The starting design was an 84-residue helical minibinder that rested its first helix against a DUF3806 domain-containing protein from Oxalobacteraceae.

Target sequence: MQNDAGTAPGTLDGSLARITALLRELIELTGHDERDVHALELRFGDILTRTALHAPDGNHLAIMAMLPPCGDGGYRTPHGQDMEFLWDADEGRYIGLRLVPIGSLRDERSVMDAILATADMAAAWLTARRLGA

Starting design: HLSPEERREREKERLRAEIRKARRALLQYMKSYLQALYQRDQAKESGKLTPEADEEYKERLADLEDKIQEEKDKIAELMAKLKQ

Co-folded model of the target and the binder:
């Protein structure tokens, strides 16, 4: 991994380069699915998270929380504050999507904290859905 | 049979392999640490975080913190050797 001492603090291009390099390193070191070599996978109980650079704008980290299959996609998903829940008909499950601005991420710890927070939000949403069913 | 130059390059390759191994271990311990925090959060939210369970989580988290620091120290030592 390249030393990022030459990257100016607070610039979007510098922050993007630093976080992109960190994400690639984490993916390489934790292993990867050959189909998606650009995503970091972490499992939290029944929830699998996948984290990648948000390709359309390049300014966000996309953290997806794949929930266990439920077989019923007709329930409207309420908006979370930072998180959207989308029905994946092919897999029969909801996917929670959270976009985190790259500028809010500083290092490996902040990326991991963002992933954990996303998993906690998804778990809370799943629990609320099951109790309200 | 290796020349002195070839022995030096083999040692650097060995150090780089050791660094990669230590970094993989570090990330696995960090992953386990986050998973333990998540499990504790879930137990708390479900009302199942007894004082005994919480103490077990604290012990596991402390052990993982020690292992994380141990790998960080090992990586720093190996990196210093590689730059020599």
């Amino acid at each position: 991994m390249q030393n990022d001492a030459g990257t100016a603090p607070g610039t979007l291009d510098g922050s993007l380069a630093r976080i992109t390099a960190l994400l690639r390193e984490l993916i390489e070191l934790t292993g990867h699915d050959e189909r998606d070599v650009h995503a970091l996978e972490l499992r939290f109980g029944d929830i699998l998270t996948r984290t990648a650079l948000h390709a359309p704008d390049g300014n966000h980290l996309a953290i997806m929380a794949m929930l266990p299959p439920c077989g019923d996609g007709g329930y409207r998903t309420p908006h979370g504050q930072d998180m959207e829940f989308l029905w994946d008909a092919d897999e029969g499950r909801y996917i929670g999507l959270r976009l985190v601005p790259i500028g809010s991420l500083r290092d490996e710890r902040s990326v991991m904290d963002a992933i954990l927070a996303t998993a906690d939000m998804a778990a809370a949403w799943l629990t609320a859905r099951r109790l309200g069913a | 049979h290796l020349s002195p130059e070839e022995r030096r390059e083999r040692e650097k390759e060995r150090l780089r392999a050791e660094i990669r191994k230590a970094r993989r271990a570090l990330l696995q311990y960090m992953k386990s640490y986050l998973q333990a925090l998540y499990q504790r959060d879930q137990a708390k939210e479900s009302g199942k975080l007894t004082p005994e369970a919480d103490e077990e989580y604290k012990e596991r988290l402390a052990d993982l913190e020690d292992k994380i620091q141990e790998e960080k120290d090992k990586i720093a030592e190996l990196m210093a050797k590689l730059k020599q």

All structures and changes in binding described here were computed, and none was measured.

At one end of the interface, the binder's R23, R24 and L27 gathered around the target's L29, with R23 also forming a salt bridge to E25. In the middle, the binder's M30 met the target's E108, K31 met L42, and L34 and L37 met L116, while Q35 made a hydrogen bond to the backbone of R43. At the other end lay the binder's Y38 and D41, both near the target's D120. Each trial was compared with the parent, meaning the best design up to that point.

The first trial changed L to W at position 37, where the leucine had leaned on the target's L116. The predicted interface was less stable than the parent's. The variant could not be placed reliably on the target, so its contacts were unknown, but a broad, rigid indole may have been too bulky for this spot.

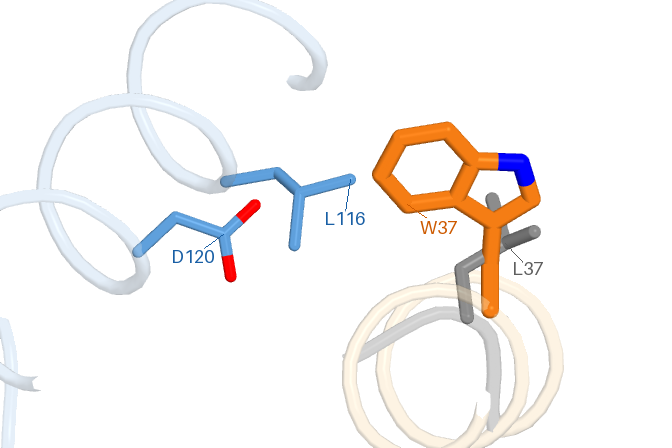
L to W at position 37, overlaid on the parent's pose near L116 and D120, with the old side chain gray, the new one orange and target residues blue. These views use one predicted model apiece and draw its polar contacts as dashes; the discussion ignores those that don't recur across predictions.

The second trial combined Y to E at position 38 with E to Q at position 56. The tyrosine had lain against the target's F44, L116, A119, D120 and A123, while E56, on the second helix, had no lasting contact. The computed outcome was negative for binding, and no dependable pose emerged. Neither replacement was tested alone, though position 38 was the likelier cause, since glutamate would bring a negative charge to a largely nonpolar patch beside D120.

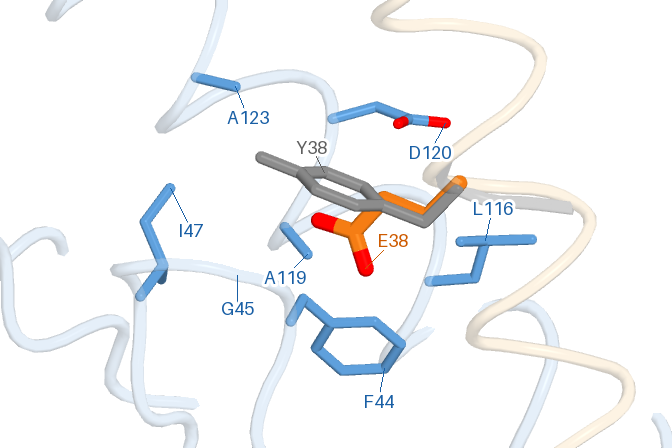
Y to E at position 38, overlaid on the parent's pose with the target's F44, L116, A119, D120 and A123.

The third trial changed R to F at position 23, whose arginine had paired with the target's E25 and touched L29. Binding was predicted to be weaker than in the parent. The variant's position on the target was uncertain. Phenylalanine could in principle cover a leucine, but it offered no charge to the neighboring glutamate.

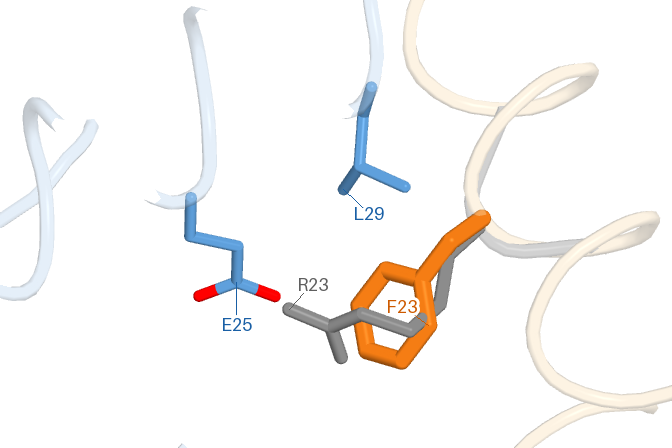
R to F at position 23, overlaid on the parent's pose beside the target's E25 and L29.

The fourth trial made two replacements, Q to M at position 28 and Y to F at position 38. The glutamine had only grazed the target's T30, and the tyrosine had covered the patch formed by F44 and the helix around A119. With both replacements, the complex was expected to be about as stable as before, and the parent was retained. M28 made no persistent contact, while F38 touched the same residues as the tyrosine. This suggested that the ring did the work and the hydroxyl added little.

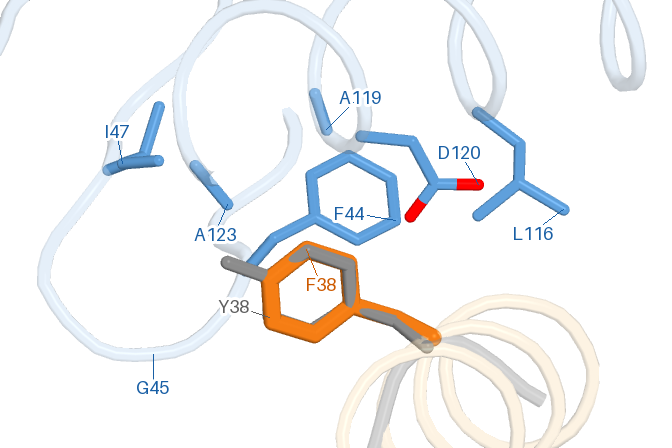
Y to F at position 38, among the target's F44, L116, A119, D120 and A123.

The fifth trial changed L to K at position 37, the residue resting on the target's L116. The modelled interface was more stable, and this variant became the parent. Lysine kept the L116 contact, and salt bridges appeared on the second helix, from the binder's E65 to the target's R109 and from K72 to E108. Unlike tryptophan, lysine is slender and flexible, and its charge may have suited a surface carrying the target's D113 and D120, although it formed no salt bridge itself.

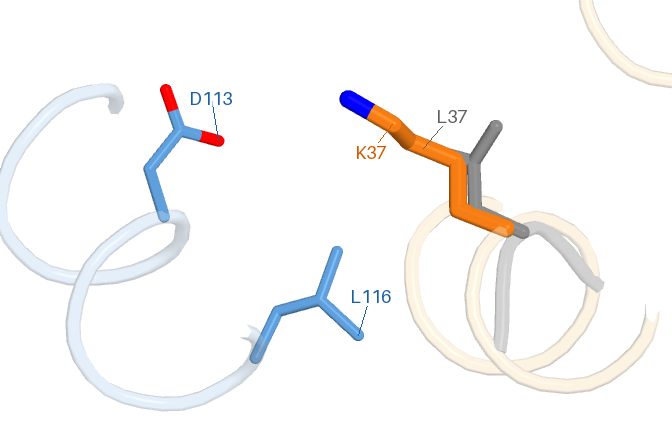
L to K at position 37, beside the target's D113 and L116.

The sixth trial paired D to H at position 41 with R to L at position 60. The aspartate had touched the target's D120, putting like charges close together, and R60 had no regular partner on the target. The calculation came out negative for binding and gave no trustworthy pose. Removing a repulsion might have been expected to help, so the contacts did not explain the result. Either replacement could have been responsible.

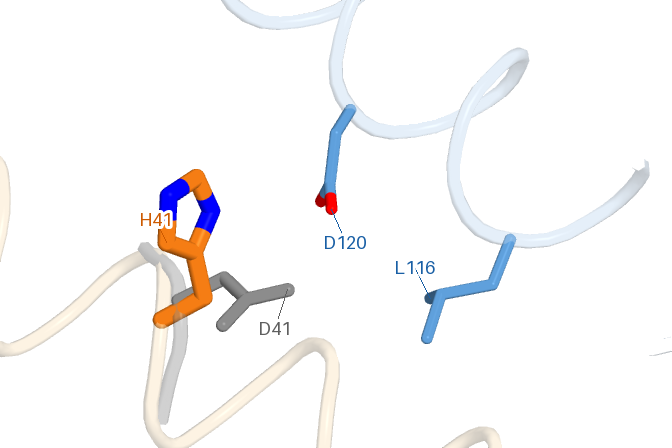
D to H at position 41, near the target's L116 and D120.

The seventh trial changed Q to I at position 35, where the glutamine had made a hydrogen bond to the backbone of the target's R43. The variant was predicted to bind much more weakly than the parent, and it could not be positioned with confidence. Isoleucine has no polar group to offer that strand, so the target's backbone probably lost a partner that had helped fix the binder in place.

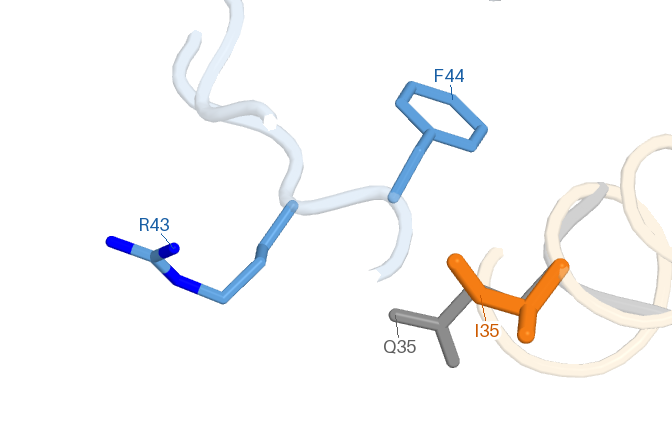
Q to I at position 35, overlaid on the parent's pose next to the target's R43 and F44.

The eighth trial changed R to V at position 23 and R to K at position 24. In this parent, R23 lay against the target's L29 and R24 only brushed it. With these replacements, the complex was expected to be far less stable. No reliable pose was found. Valine gave up both the reach and the charge of arginine, making it the more drastic replacement, but the two effects could not be separated.

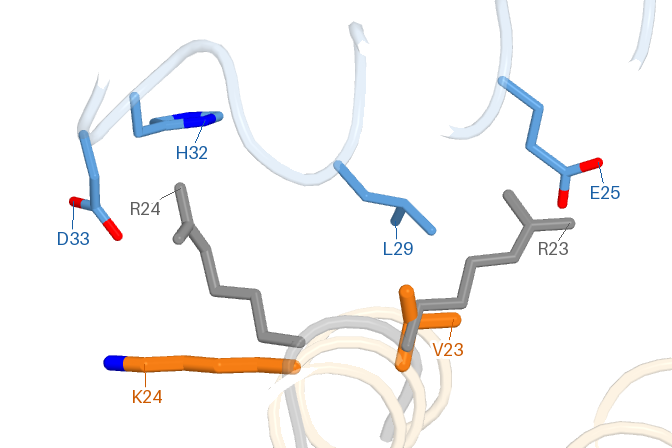
R to V at position 23 and R to K at position 24, overlaid on the parent's pose with the target's E25, L29, H32 and D33.

The ninth trial combined L to I at position 34 with E to A at position 65. In the parent, L34 touched the target's F44 and M112, and E65 formed a salt bridge with R109. The predicted interface was much more stable, and both replacements were carried forward. I34 reached L116 as well as F44 and M112, while A65 made no steady contact. Nearby, the binder's R23 left L29 to lie against E25 and pair with E108, and R24 settled against L29. The binder's L27 lost touch with T30, as did M30 with M112. The helix may have seated itself differently, though this trial alone could not assign the gain to either replacement.

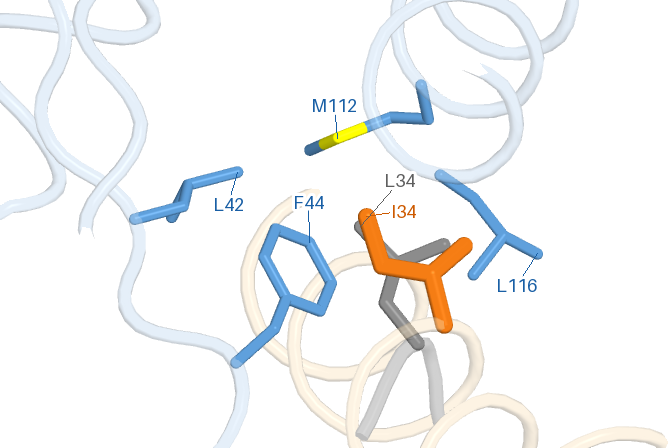
L to I at position 34, among the target's L42, F44, M112 and L116.

The tenth trial changed I back to L at position 34 while keeping A65. The isoleucine had contacted the target's F44, M112 and L116. The computed outcome was strongly negative for binding. Leucine held M112 and L116 but lost F44, and the binder's L27 lost E108 while M30 regained M112. This isolated position 34 and showed that isoleucine mattered in this background. The two side chains are the same size, so branching close to the backbone probably gave the better fit.

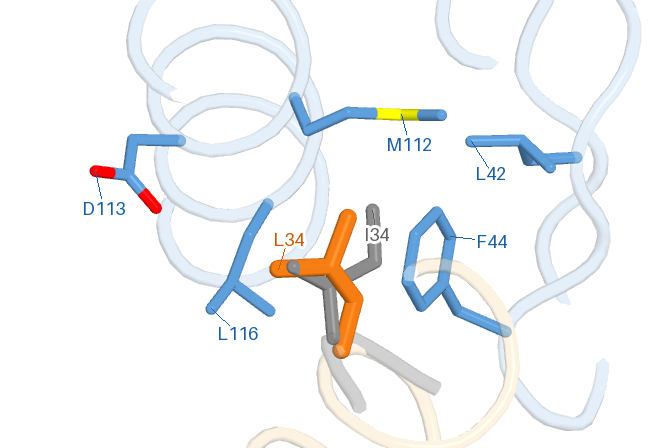
I to L at position 34, with the target's L42, F44, M112, D113 and L116.

The eleventh trial changed Q to E at position 69, a second-helix residue with no sustained target contact. Predicted binding was about as strong as in the parent, which stayed in place. The glutamate also made no steady contact, and was presumably too far away for its charge to matter.

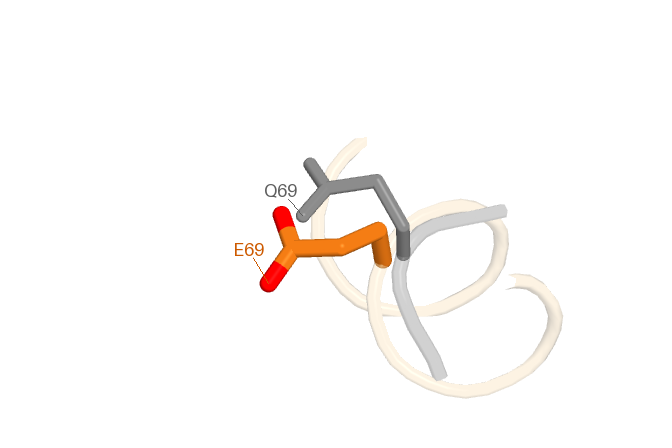
Q to E at position 69, with no target residue close enough to be drawn.

The twelfth trial changed K to Y at position 72, where the lysine by then had no consistent contact with the target. With tyrosine there, the complex was expected to be far less stable. Y72 touched the target's R109, M112 and D113 and made a hydrogen bond to D113, but the binder adopted a different pose. The new contacts may have come at the expense of the first helix's fit.

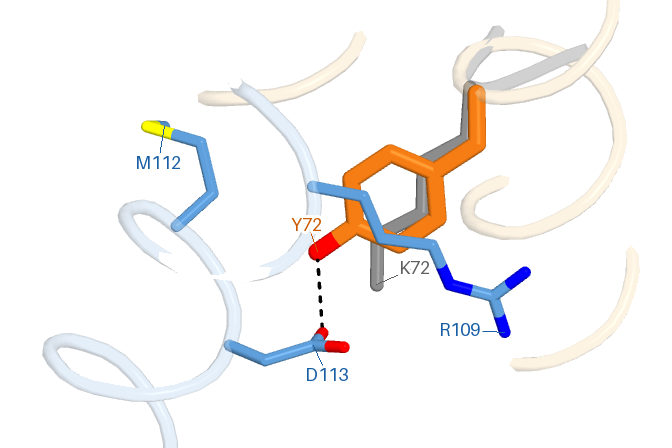
K to Y at position 72, with the parent overlaid on the new pose beside the target's R109, M112 and D113.

The thirteenth trial changed K to I at position 31, where the lysine had rested against the target's L42. The modelled interface was much more stable, and the variant became the parent. I31 kept L42 and added L26 and M112. The binder's L27 traded L29 for L22, M30 again met M112, and R23 lay more closely against E108. Leucine and methionine neighbors make this a greasy site, which probably favored a compact hydrocarbon over a side chain whose charged tip needed water.

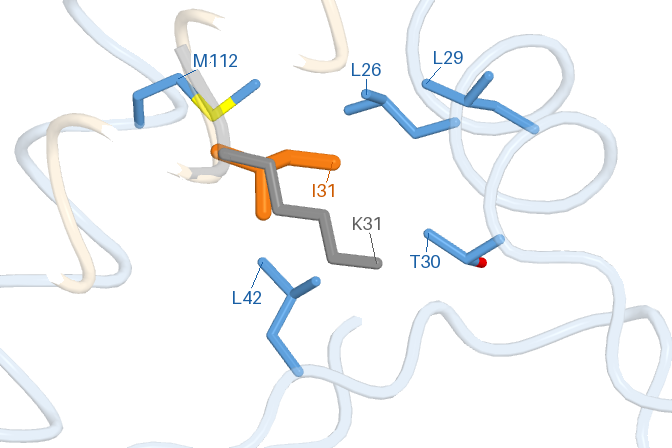
K to I at position 31, among the target's L26, L29, T30, L42 and M112.

The fourteenth trial changed R to G at position 23, where the arginine now lay against the target's E25 and E108 and formed salt bridges with both. Binding was predicted to be much weaker than in the parent. Glycine made no lasting contact, and the binder's R24 picked up salt bridges to the target's E25 and E28 without making up the loss. Glycine also tends to loosen a helix, but together with the phenylalanine and valine variants, the result pointed to a need for a long, positive side chain.

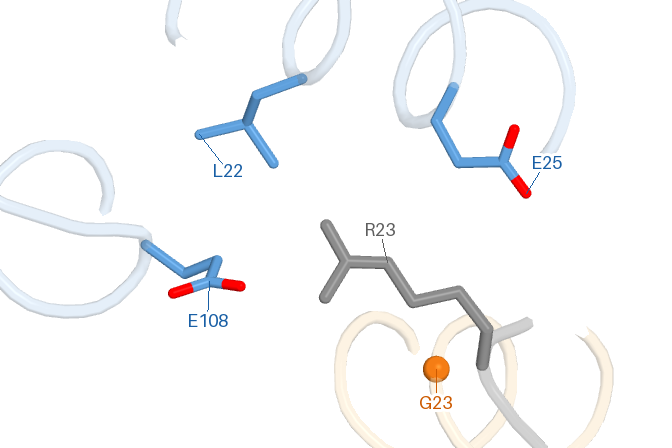
R to G at position 23, near the target's L22, E25 and E108.

The fifteenth trial changed L to M at position 27, whose leucine had touched the target's L22, E25, L26 and E108. The computed effect on binding was strongly negative. Methionine kept most of these neighbors, exchanging E25 for L29, so the contacts hardly explained so large a loss. An unbranched, more flexible chain may have filled the space less snugly.

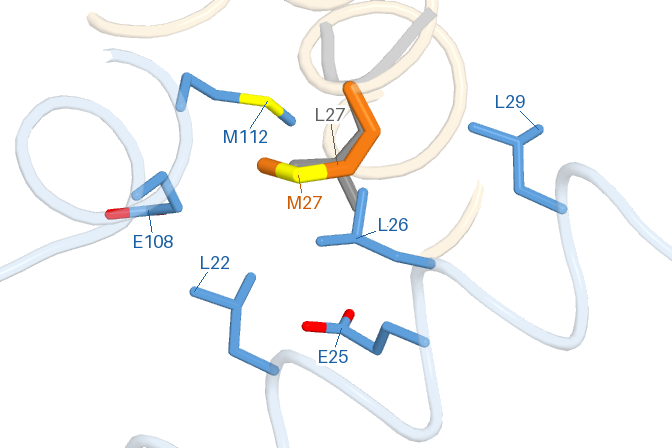
L to M at position 27, with the target's L22, E25, L26, L29, E108 and M112.

The sixteenth trial changed Y to V at position 38, where the ring still spanned the target's F44, L116, A119, D120 and A123. The variant was predicted to bind far more weakly than the parent, and its pose was unresolved. Valine is nonpolar but was probably too short to cover a patch that both tyrosine and phenylalanine had reached across.

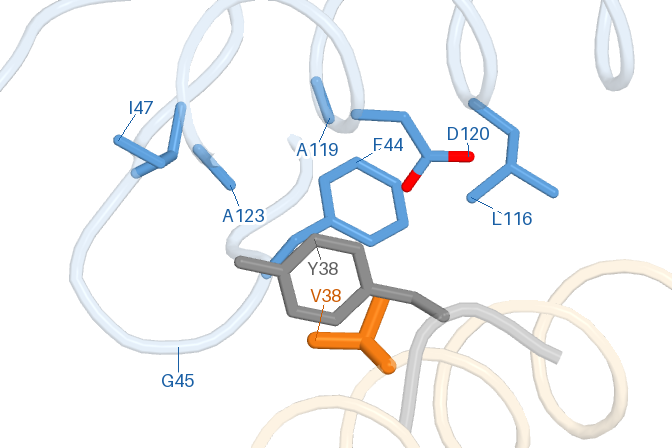
Y to V at position 38, overlaid on the parent's pose with the target's F44, L116, A119, D120 and A123.

The best design overall came from the thirteenth trial. It carried K to I at position 31, L to I at position 34, L to K at position 37 and E to A at position 65. Its interface was modelled with confidence, and its predicted binding was far better than that of the starting design.

Final design: HLSPEERREREKERLRAEIRKARRALLQYMISYIQAKYQRDQAKESGKLTPEADEEYKERLADLADKIQEEKDKIAELMAKLKQ

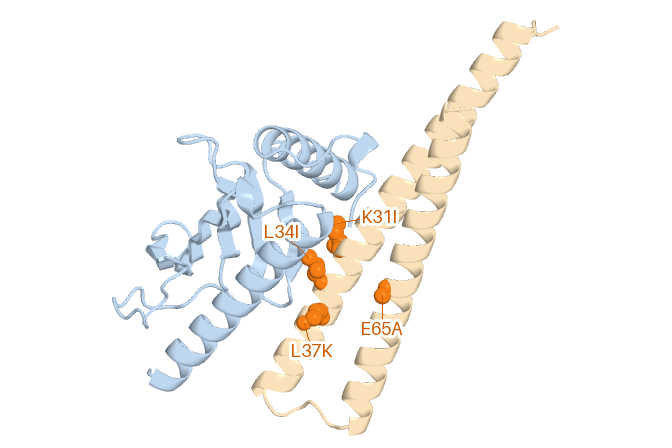
The final complex, with the target pale blue, the binder pale orange and the side chains that differ from the start as orange spheres.

Taken together, the predictions favored a binder whose first helix presented branched, nonpolar side chains to the middle of the site: leucine at 27 against the target's L22 and L26, isoleucine at 31 against L26, L42 and M112, and isoleucine at 34 against F44, M112 and L116. The binder's M30 lay alongside, untested. Around this core they favored arginine at 23 for the target's E25 and E108, glutamine at 35 for the R43 backbone, lysine at 37 over L116, and an aromatic ring at 38. The like-charge pairing of the binder's D41 with the target's D120 remained an open question.

The predictions argued against removing the charge at 23, the hydrogen bond at 35 or the ring at 38, and against tryptophan at 37 or tyrosine at 72. Even conservative replacements in the core, methionine at 27 and leucine at 34, carried large predicted costs, suggesting that this target was sensitive to a side chain's shape as well as its hydrophobicity.